Interface edits in a minibinder designed against Maribacter FlgN

Target, the FlgN protein of Maribacter: MAKQQITSKQNEKLKELHWKIQQWKIQFQVIDDEILFLERLLNSSAFKSNTPNLFERLEGYKTKIEELKYNIKTIRNSISVHENSLGEMFDVPENNNNQYYYQAHNQLKSNMSDCFKKFQILKCEIFNYTGTILIT

Starting design, a 93-residue minibinder: NQLLRFINRAIPAARRLIEAVRRGEVDLDAEVRLSEIQIAAYQAVAREYIAELPPDEARGFRRNLRELERIGRVYRRAAAAWRARNPGSSSSS

Predicted structure:
């Protein structure tokens, strides 16, 4: 019995999922560039020498960046697993697997949104703090 | 070159931000202020980075620093123009 007929509708859905995954990868590349800059800023000597609690504040932000980098790494691993599962859908007979994969995709989308939001908040906190203490 | 790639993105983003304000689509004061802070930080880091480079690499990067300074002036001019058209808008409404 042939079990793996991909409909035109299913094929369009799989293409949308694949395209979204590629957009997430691009977003992470942008975040990587911004994190490298923020790390350079926090390790720089560009701050007023009489800044109260400077070391402690900079170290606190570096720690928050490391926590975010770990979260990003975890999500990248989940993206790789999800991509492999999507590729396997072409080899598996149509059944309840599509519901499972769509639910996993939606959870991953939520995790991505939360991660990007946390990064934007941290980025703004770092710039607002360092902007008050730059030597210029 | 990460820094040059970032500079190239900042110019058209600044123009789009100004146009969005003209259409009433963003709270420009908060966004322009953050952009000014970011550019100042980029300039400060770029100056320090050049000091760490070998002389032959430093020459190329001095060109990048001049671009950051030019971008900073563009943002400051955009912010000044927006404030002149919107007096009293420094507080949330």
């Amino acid at each position: 019995m042939a079990k793996q007929q991909i409909t035109s509708k299913q094929n369009e859905k799989l293409k949308e999922l694949h395209w979204k995954i590629q957009q997430w990868k691009i977003q992470f590349q942008v975040i990587d560039d911004e994190i490298l800059f923020l790390e350079r800023l926090l390790n720089s000597s560009a701050f007023k020498s009489n800044t109260p609690n400077l070391f402690e504040r900079l170290e606190g932000y570096k720690t928050k960046i490391e926590e975010l980098k770990y979260n990003i790494k975890t999500i990248r691993n989940s993206i790789s697993v999800h991509e492999n599962s999507l590729g396997e859908m072409f080899d598996v007979p149509e059944n309840n697997n599509n519901q499972y994969y769509y639910q996993a995709h939606n959870q991953l989308k939520s995790n991505m949104s939360d991660c990007f939001k946390k990064f934007q908040i941290l980025k703004c906190e770092i710039f607002n703090y360092t902007g008050t203490i730059l030597i210029t | 070159n990460q820094l040059l790639r970032f500079i190239n993105r900042a110019i058209p983003a600044a123009r789009r931000l100004i146009e969005a304000v003209r259409r009433g689509e963003v709270d420009l004061d908060a966004e322009v202020r953050l952009s000014e802070i970011q550019i100042a930080a980029y300039q400060a880091v770029a100056r320090e980075y050049i000091a760490e480079l070998p002389p032959d690499e430093a020459r190329g990067f001095r060109r990048n620093l001049r671009e950051l300074e030019r971008i900073g002036r563009v943002y400051r001019r955009a912010a000044a123009a927006w404030r002149a058209r919107n007096p009293g808008s420094s507080s949330s409404s």

The site on FlgN is mostly helical. Target Phe37, Leu41 and Phe127 form a hydrophobic patch, bordered by the charged Asp33 and Arg40, a loop from Ser44 to Ala46, and a stretch that includes Asn128, Gly131 and Thr132. Helix 2 of the binder lies across the patch, while the beginning of helix 1 meets target Asp33. All structures and outcomes here come from prediction, and none is measured. Each candidate is made from the incumbent, the best design so far, and compared with it.

Candidate 1 combines Tyr42 to Phe and Tyr49 to Trp in helix 2, where the tyrosines rest against target Phe37 and Arg40, respectively. It ranks level with the starting design, which remains the incumbent. Phe42 keeps its partner, Trp49 reaches both target residues, and helix 1 adds contacts with target Leu36 and Val30. Neither hydroxyl seems essential, and the added contacts bring no net benefit.

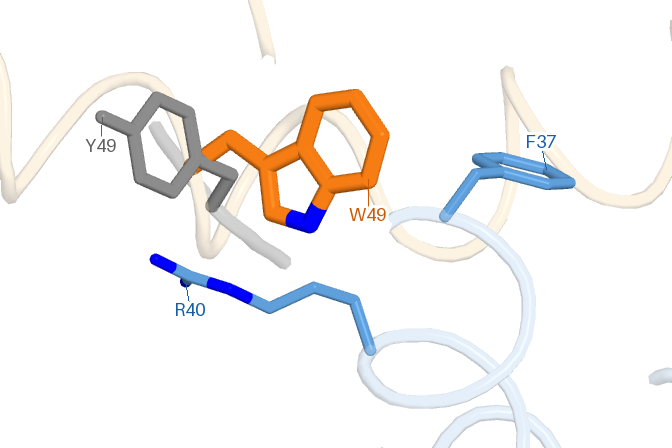
Tyr49 to Trp, with the old side chain in gray, the new one in orange, and target Phe37 and Arg40 in blue. Only one of the repeated predictions is pictured each time, with dashes for its possible hydrogen bonds; the text goes by what most predictions agree on, which may be fewer bonds.

Candidate 2 changes Arg5 to Lys in helix 1, where the arginine forms a salt bridge with target Asp33. The ranking is essentially unchanged, and the edit is set aside. Lys5 keeps the positive charge but finds no stable partner, while binder Leu3 picks up target Phe37. This salt bridge appears dispensable.

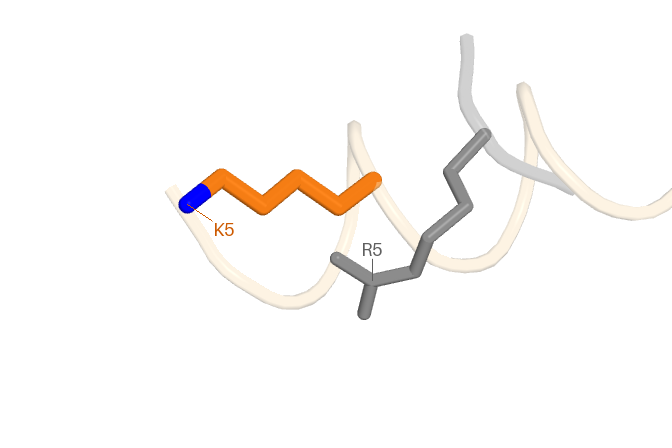
Arg5 to Lys, with the old binder superposed on the new pose and no target residue near enough to draw.

In candidate 3 the edit is Ala44 to Phe, at a helix 2 position that only grazes target Ala46 and Leu134. It is computed to be neutral and is not retained. The ring lies against target Ser45 and Ala46, and binder Ile37 gains target Gly131, but binder Glu48 loses its packing and backbone hydrogen bond with target Ser45. One set of loop contacts may simply replace another.

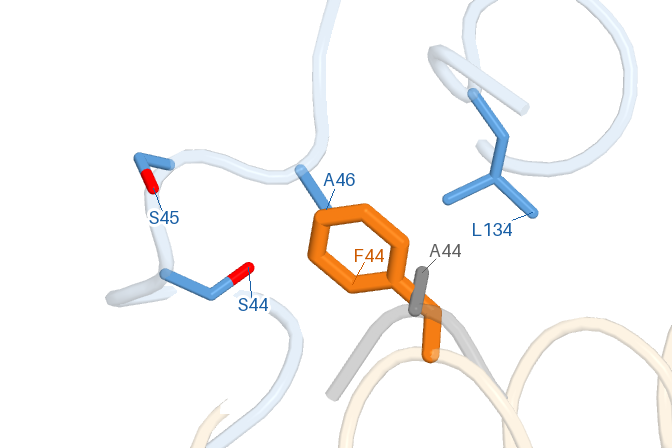
Ala44 to Phe beside target Ser44, Ser45, Ala46 and Leu134.

Candidate 4 changes Ile18 to Leu, at a helix 1 position with no persistent target contact. It ranks better and becomes the incumbent. Leu18 also stays clear of the target, so contacts do not explain the gain. Leucine generally suits a helix better than the beta-branched isoleucine does, and an effect on the binder's own fold is possible.

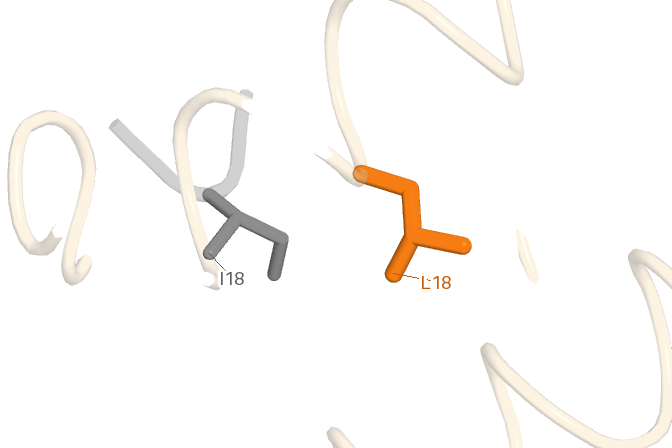
Ile18 to Leu, with the old binder overlaid on the new pose and no target residue within drawing distance.

Candidate 5 carries Leu34 to Phe in helix 2, where the leucine touches target Cys124. The result is a tie, so Leu34 stays. The larger ring extends to target Phe127 and Asn128, and binder Tyr42 also meets Phe127. More bulk at position 34 seems to be accommodated without being useful.

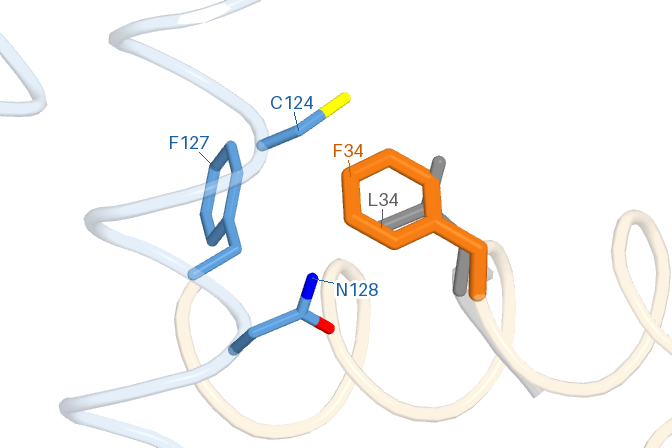
Leu34 to Phe with target Cys124, Phe127 and Asn128.

Candidate 6 changes Val45 to Asn in helix 2. The valine sits against target Phe37, Leu41 and Arg40. This edit is computed to be strongly unfavorable and is dropped. The binder can no longer be placed reliably on the target, so no new contacts can be assigned. A likely cause is that a polar amide pressed against this hydrophobic surface must give up water without finding adequate hydrogen-bond partners.

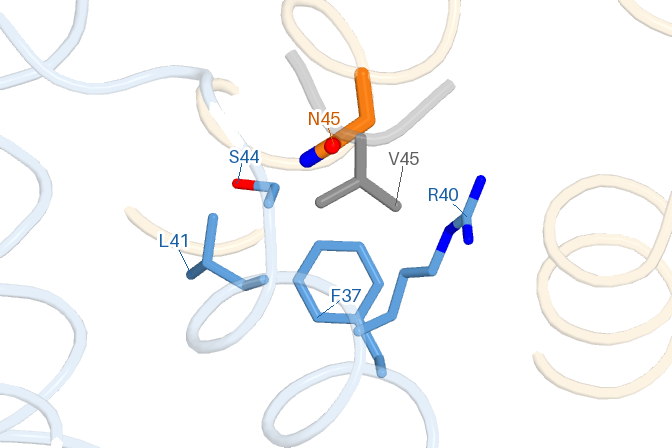
Val45 to Asn with target Phe37, Arg40, Leu41 and Ser44.

The edit in candidate 7 is Leu3 to Val, in helix 1, where the leucine lightly brushes target Phe37. It ranks about the same, and the incumbent stands. Val3 lies against target Arg40, while binder Ile7 comes into contact with Phe37. Either aliphatic side chain apparently serves at position 3.

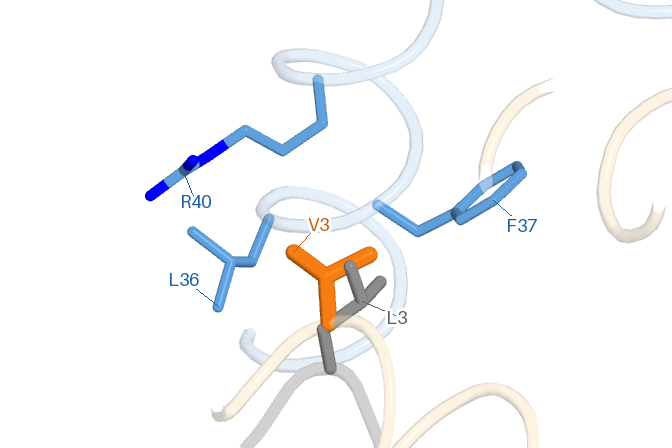
Leu3 to Val near target Leu36, Phe37 and Arg40.

Candidate 8 changes Glu48 to Leu in helix 2. The glutamate lies along target Ser44 and Ser45 and hydrogen-bonds to the Ser45 backbone. The candidate ranks worse, and Glu48 is kept. Leu48 touches target Ala46 instead, and target Arg40 loses both its contact with binder Val45 and its salt bridge with binder Glu52. A branched hydrocarbon probably suits the serine loop less well than a flexible, polar-tipped side chain, and the disturbance seems to spread to neighboring positions.

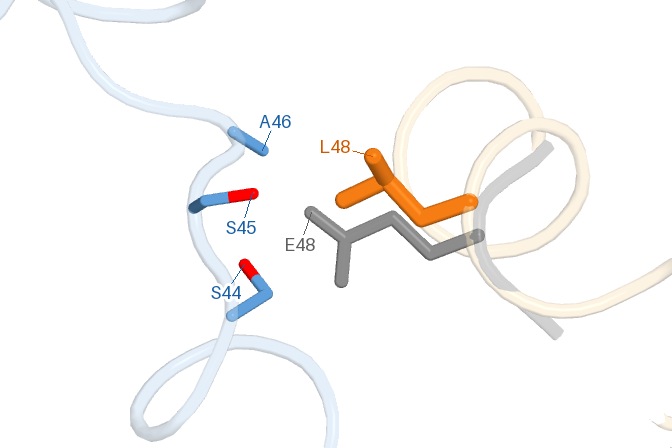
Glu48 to Leu beside target Ser44, Ser45 and Ala46.

Candidate 9 pairs Leu34 to Val with Ile37 to Asn, replacing helix 2 residues that touch target Cys124 and Phe127, respectively. Together the edits are computed to be neutral, and neither is carried forward. Val34 leaves Cys124 and only skims target Asn128, whereas Asn37 keeps Phe127, adds target Gly131 and hydrogen-bonds to Asn128. Other binder residues gain target Val30, Arg40 and Leu134. A loss at one position could be masking a gain at the other, but the pair does not separate them.

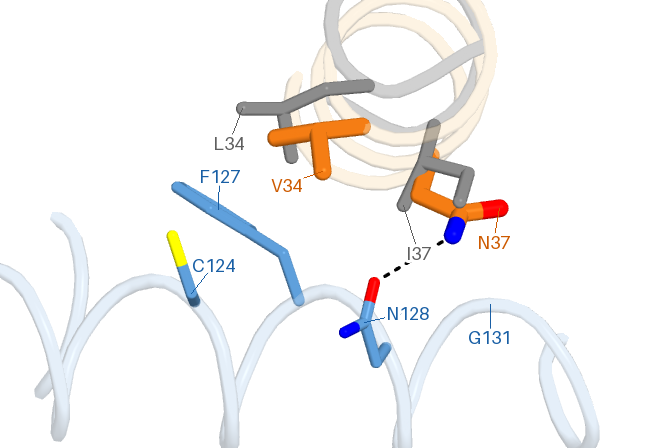
Ile37 to Asn and Leu34 to Val with target Cys124, Phe127, Asn128 and Gly131.

Candidate 10 changes Ile37 to Tyr, again replacing the isoleucine that rests on target Phe127. It ranks far better and takes over as the incumbent. Tyr37 retains Phe127 and extends across target Asn128, Gly131 and Thr132, although binder Glu48 loses its packing against target Ser45. Glycine leaves an open spot on a helix surface, and a side chain able to cover it while suiting the polar neighbors plausibly fits better. This need not mean that a ring is required.

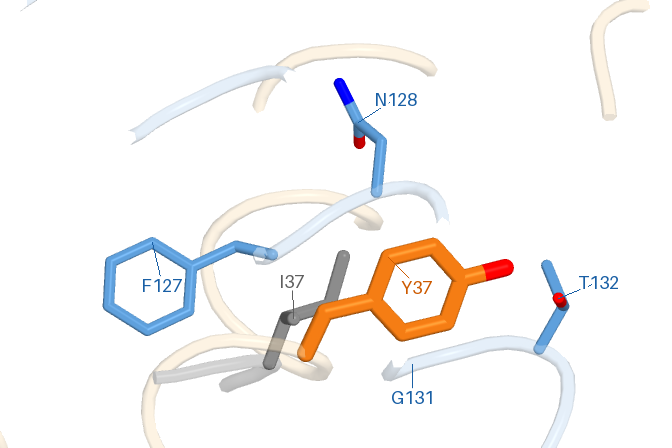
Ile37 to Tyr with target Phe127, Asn128, Gly131 and Thr132.

Candidate 11 combines Arg9 to Asn and Val45 to Gln. Arg9, in helix 1, forms a salt bridge with target Asp33, and Val45 contacts target Phe37, Arg40 and Leu41. The combination is computed to be unfavorable and is discarded. Asn9 scarcely reaches Asp33, against which binder Arg5 now packs. Gln45 keeps the valine's partners and adds a hydrogen bond to target Ser44. A penalty for polarity at position 45 would agree with candidate 6, though the edit at position 9 may contribute.

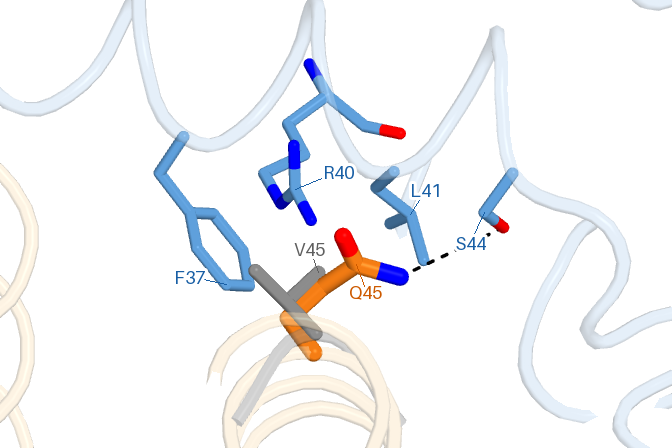
Val45 to Gln with target Phe37, Arg40, Leu41 and Ser44.

Candidate 12 changes Arg9 to Phe, removing the same side chain that lies against and pairs with target Asp33. The ranking hardly moves, and Arg9 remains. Phe9 spreads over target Asp33, Glu34 and Phe37. Either this packing compensates for the salt bridge or the bridge matters little, which tentatively points to Gln45 as the liability in candidate 11.

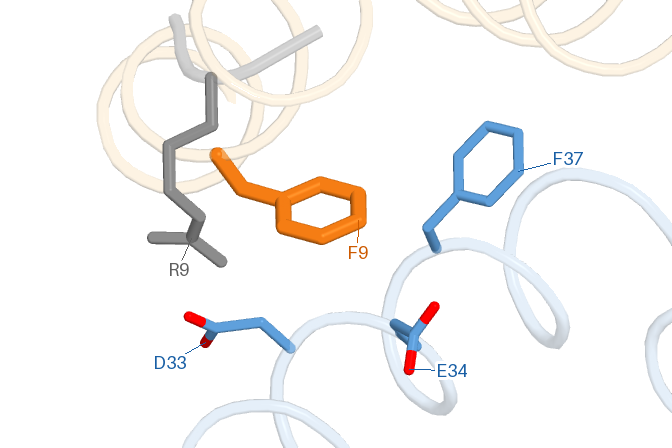
Arg9 to Phe beside target Asp33, Glu34 and Phe37.

Candidate 13 makes two helix 2 edits, Ala40 to Phe and Tyr42 to Leu. The alanine has marginal contact with target Leu134, and the tyrosine rests on target Phe37. The candidate ranks alongside the incumbent and does not replace it. Phe40 reaches target Thr136, Leu42 preserves the Phe37 contact, and binder Glu48 gains a hydrogen bond to target Ser44. In this pairing at least, position 42 does not appear to need an aromatic ring.

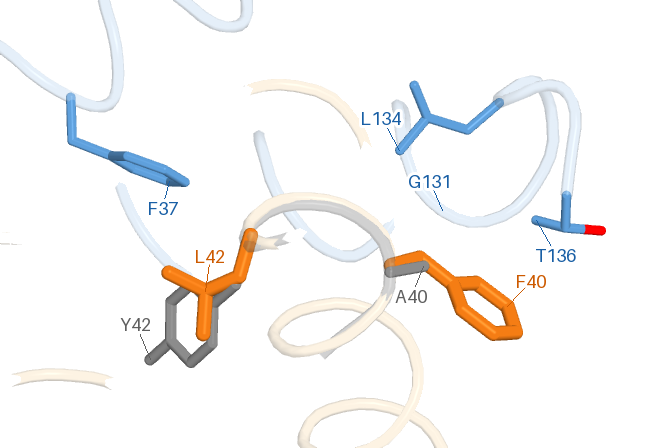
Ala40 to Phe and Tyr42 to Leu with target Phe37, Gly131, Leu134 and Thr136.

Candidate 14 joins Ile7 to Phe in helix 1 with Ala30 to Ser in helix 2. Neither original residue has a lasting target contact. The pair is computed to be favorable, and both edits enter the incumbent. Phe7 now meets target Phe37, Ser30 remains off the interface, and binder Glu48 adds a hydrogen bond to target Ser44. Aromatic packing on the hydrophobic patch is an attractive explanation, but neither edit is tested alone, so the gain belongs to the pair.

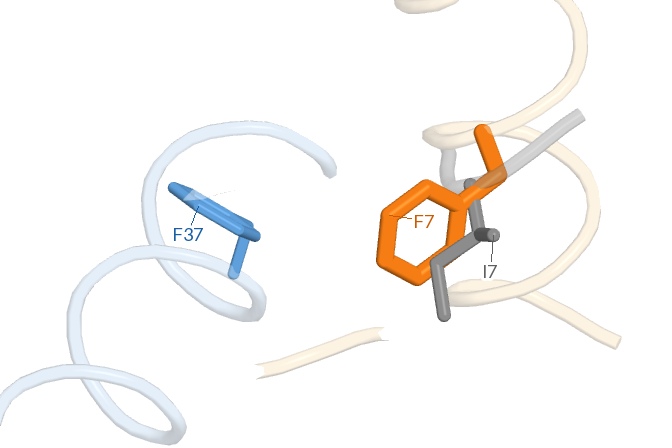
Ile7 to Phe with target Phe37.

Candidate 15 changes Glu48 to Lys, where the glutamate now touches target Ser44 and hydrogen-bonds to both Ser44 and Ser45. There is no appreciable change in rank, and Glu48 stays. Lys48 keeps the Ser44 packing but none of the hydrogen bonds. Neither those bonds nor the negative charge therefore seems necessary. Set beside the leucine result, obtained on an earlier incumbent, this suggests a preference for a long, flexible side chain with a polar end.

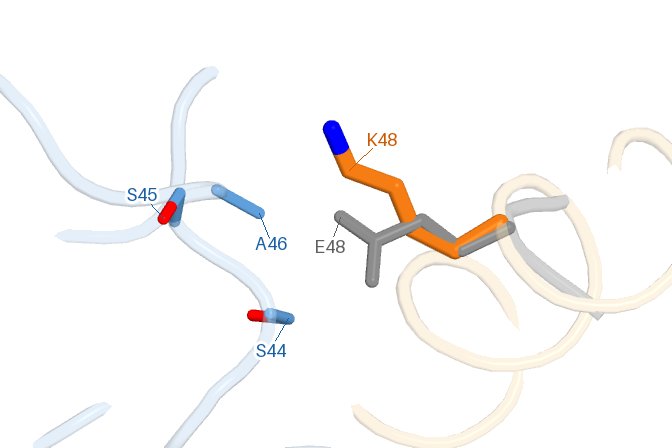
Glu48 to Lys beside target Ser44, Ser45 and Ala46.

In candidate 16 the edit is Tyr37 to Asn, replacing the ring that covers target Phe127, Asn128, Gly131 and Thr132. It ranks about level, and Tyr37 is retained. Asn37 contacts Phe127 and Gly131 and hydrogen-bonds to Asn128, while binder Leu34 gains Phe127. The hydrogen bond and the leucine's help may make up for the smaller surface. That could also explain why Asn37 brings no gain next to Val34 in candidate 9, although the backgrounds differ in other ways too.

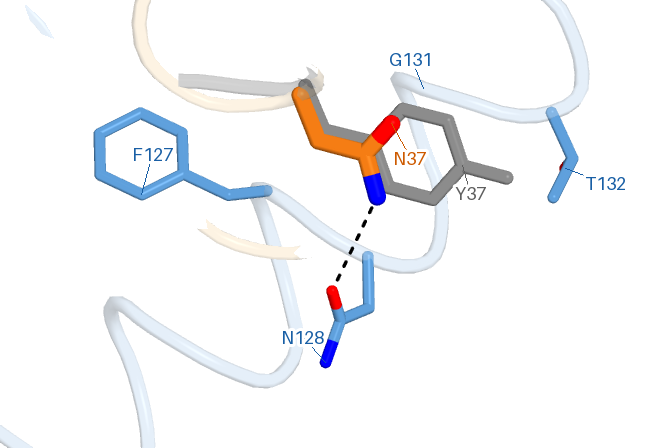
Tyr37 to Asn with target Phe127, Asn128, Gly131 and Thr132.

Candidate 17 changes Ala44 to Leu, where the alanine now sits against target Leu134. The computed effect is negligible, and the edit is not adopted. Leu44 keeps Leu134 and adds target Ala46. Binder Tyr37 trades target Thr132 for Ile135, and binder Glu48 loses its hydrogen bonds to target Ser45. As with phenylalanine, bulk at position 44 seems to redistribute contacts without improving the fit.

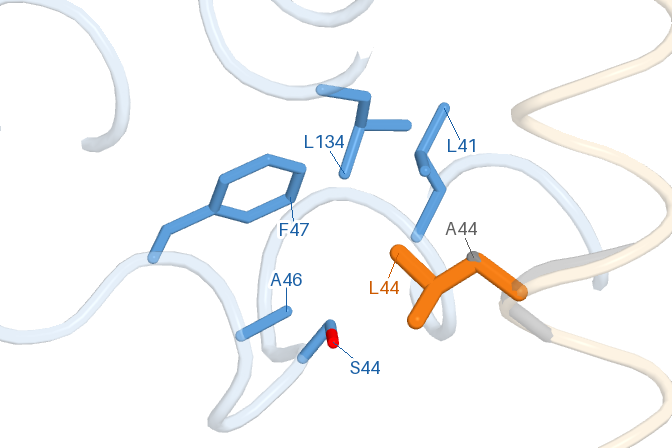
Ala44 to Leu with target Leu41, Ser44, Ala46, Phe47 and Leu134.

The best design overall is candidate 14, which carries Ile7 to Phe, Ile18 to Leu, Ala30 to Ser and Ile37 to Tyr. It ranks far better than the starting design, and its interface is predicted with confidence.

Final sequence: NQLLRFFNRAIPAARRLLEAVRRGEVDLDSEVRLSEYQIAAYQAVAREYIAELPPDEARGFRRNLRELERIGRVYRRAAAAWRARNPGSSSSS

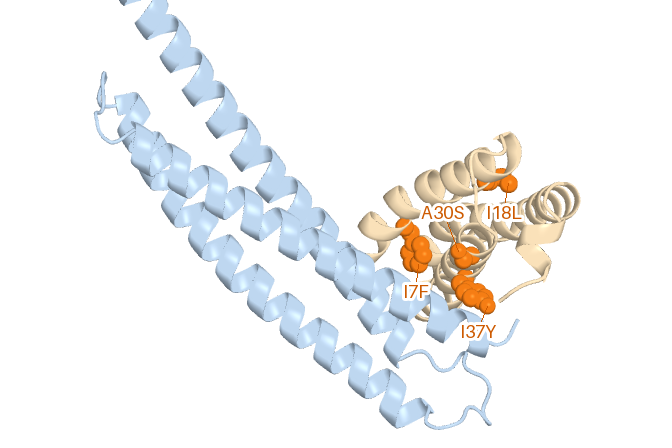
The whole final complex, with the target in pale blue, the binder in pale orange, and side chains that differ from the start as orange spheres.

The predictions favor a binder that covers target Phe37, Leu41 and Phe127 with largely nonpolar surface. Binder Val45 is the most sensitive position tested, supported by Ala41 and by position 42, where tyrosine, phenylalanine and leucine all maintain contact. Phe7 joins this cluster from helix 1 and is favored together with Ser30, while Leu18 is favored away from the interface. At binder position 37, the preferred side chain reaches beyond target Phe127 to Asn128 and Gly131. Tyrosine does so, and asparagine ranks comparably in the final background.

Around this core, the predictions favor a long polar residue of either charge at binder position 48, facing the target's serine loop. Binder Gln2, Arg5 and Arg9 engage target Asp33, and binder Glu52 pairs with target Arg40, although the salt bridge from either arginine can be lost without an evident penalty. The edits to avoid are a polar amide at position 45 and leucine at position 48. Larger side chains at binder positions 34, 40, 44 and 49, tested alone or in pairs, touch more of the target but bring no predicted gain in binding.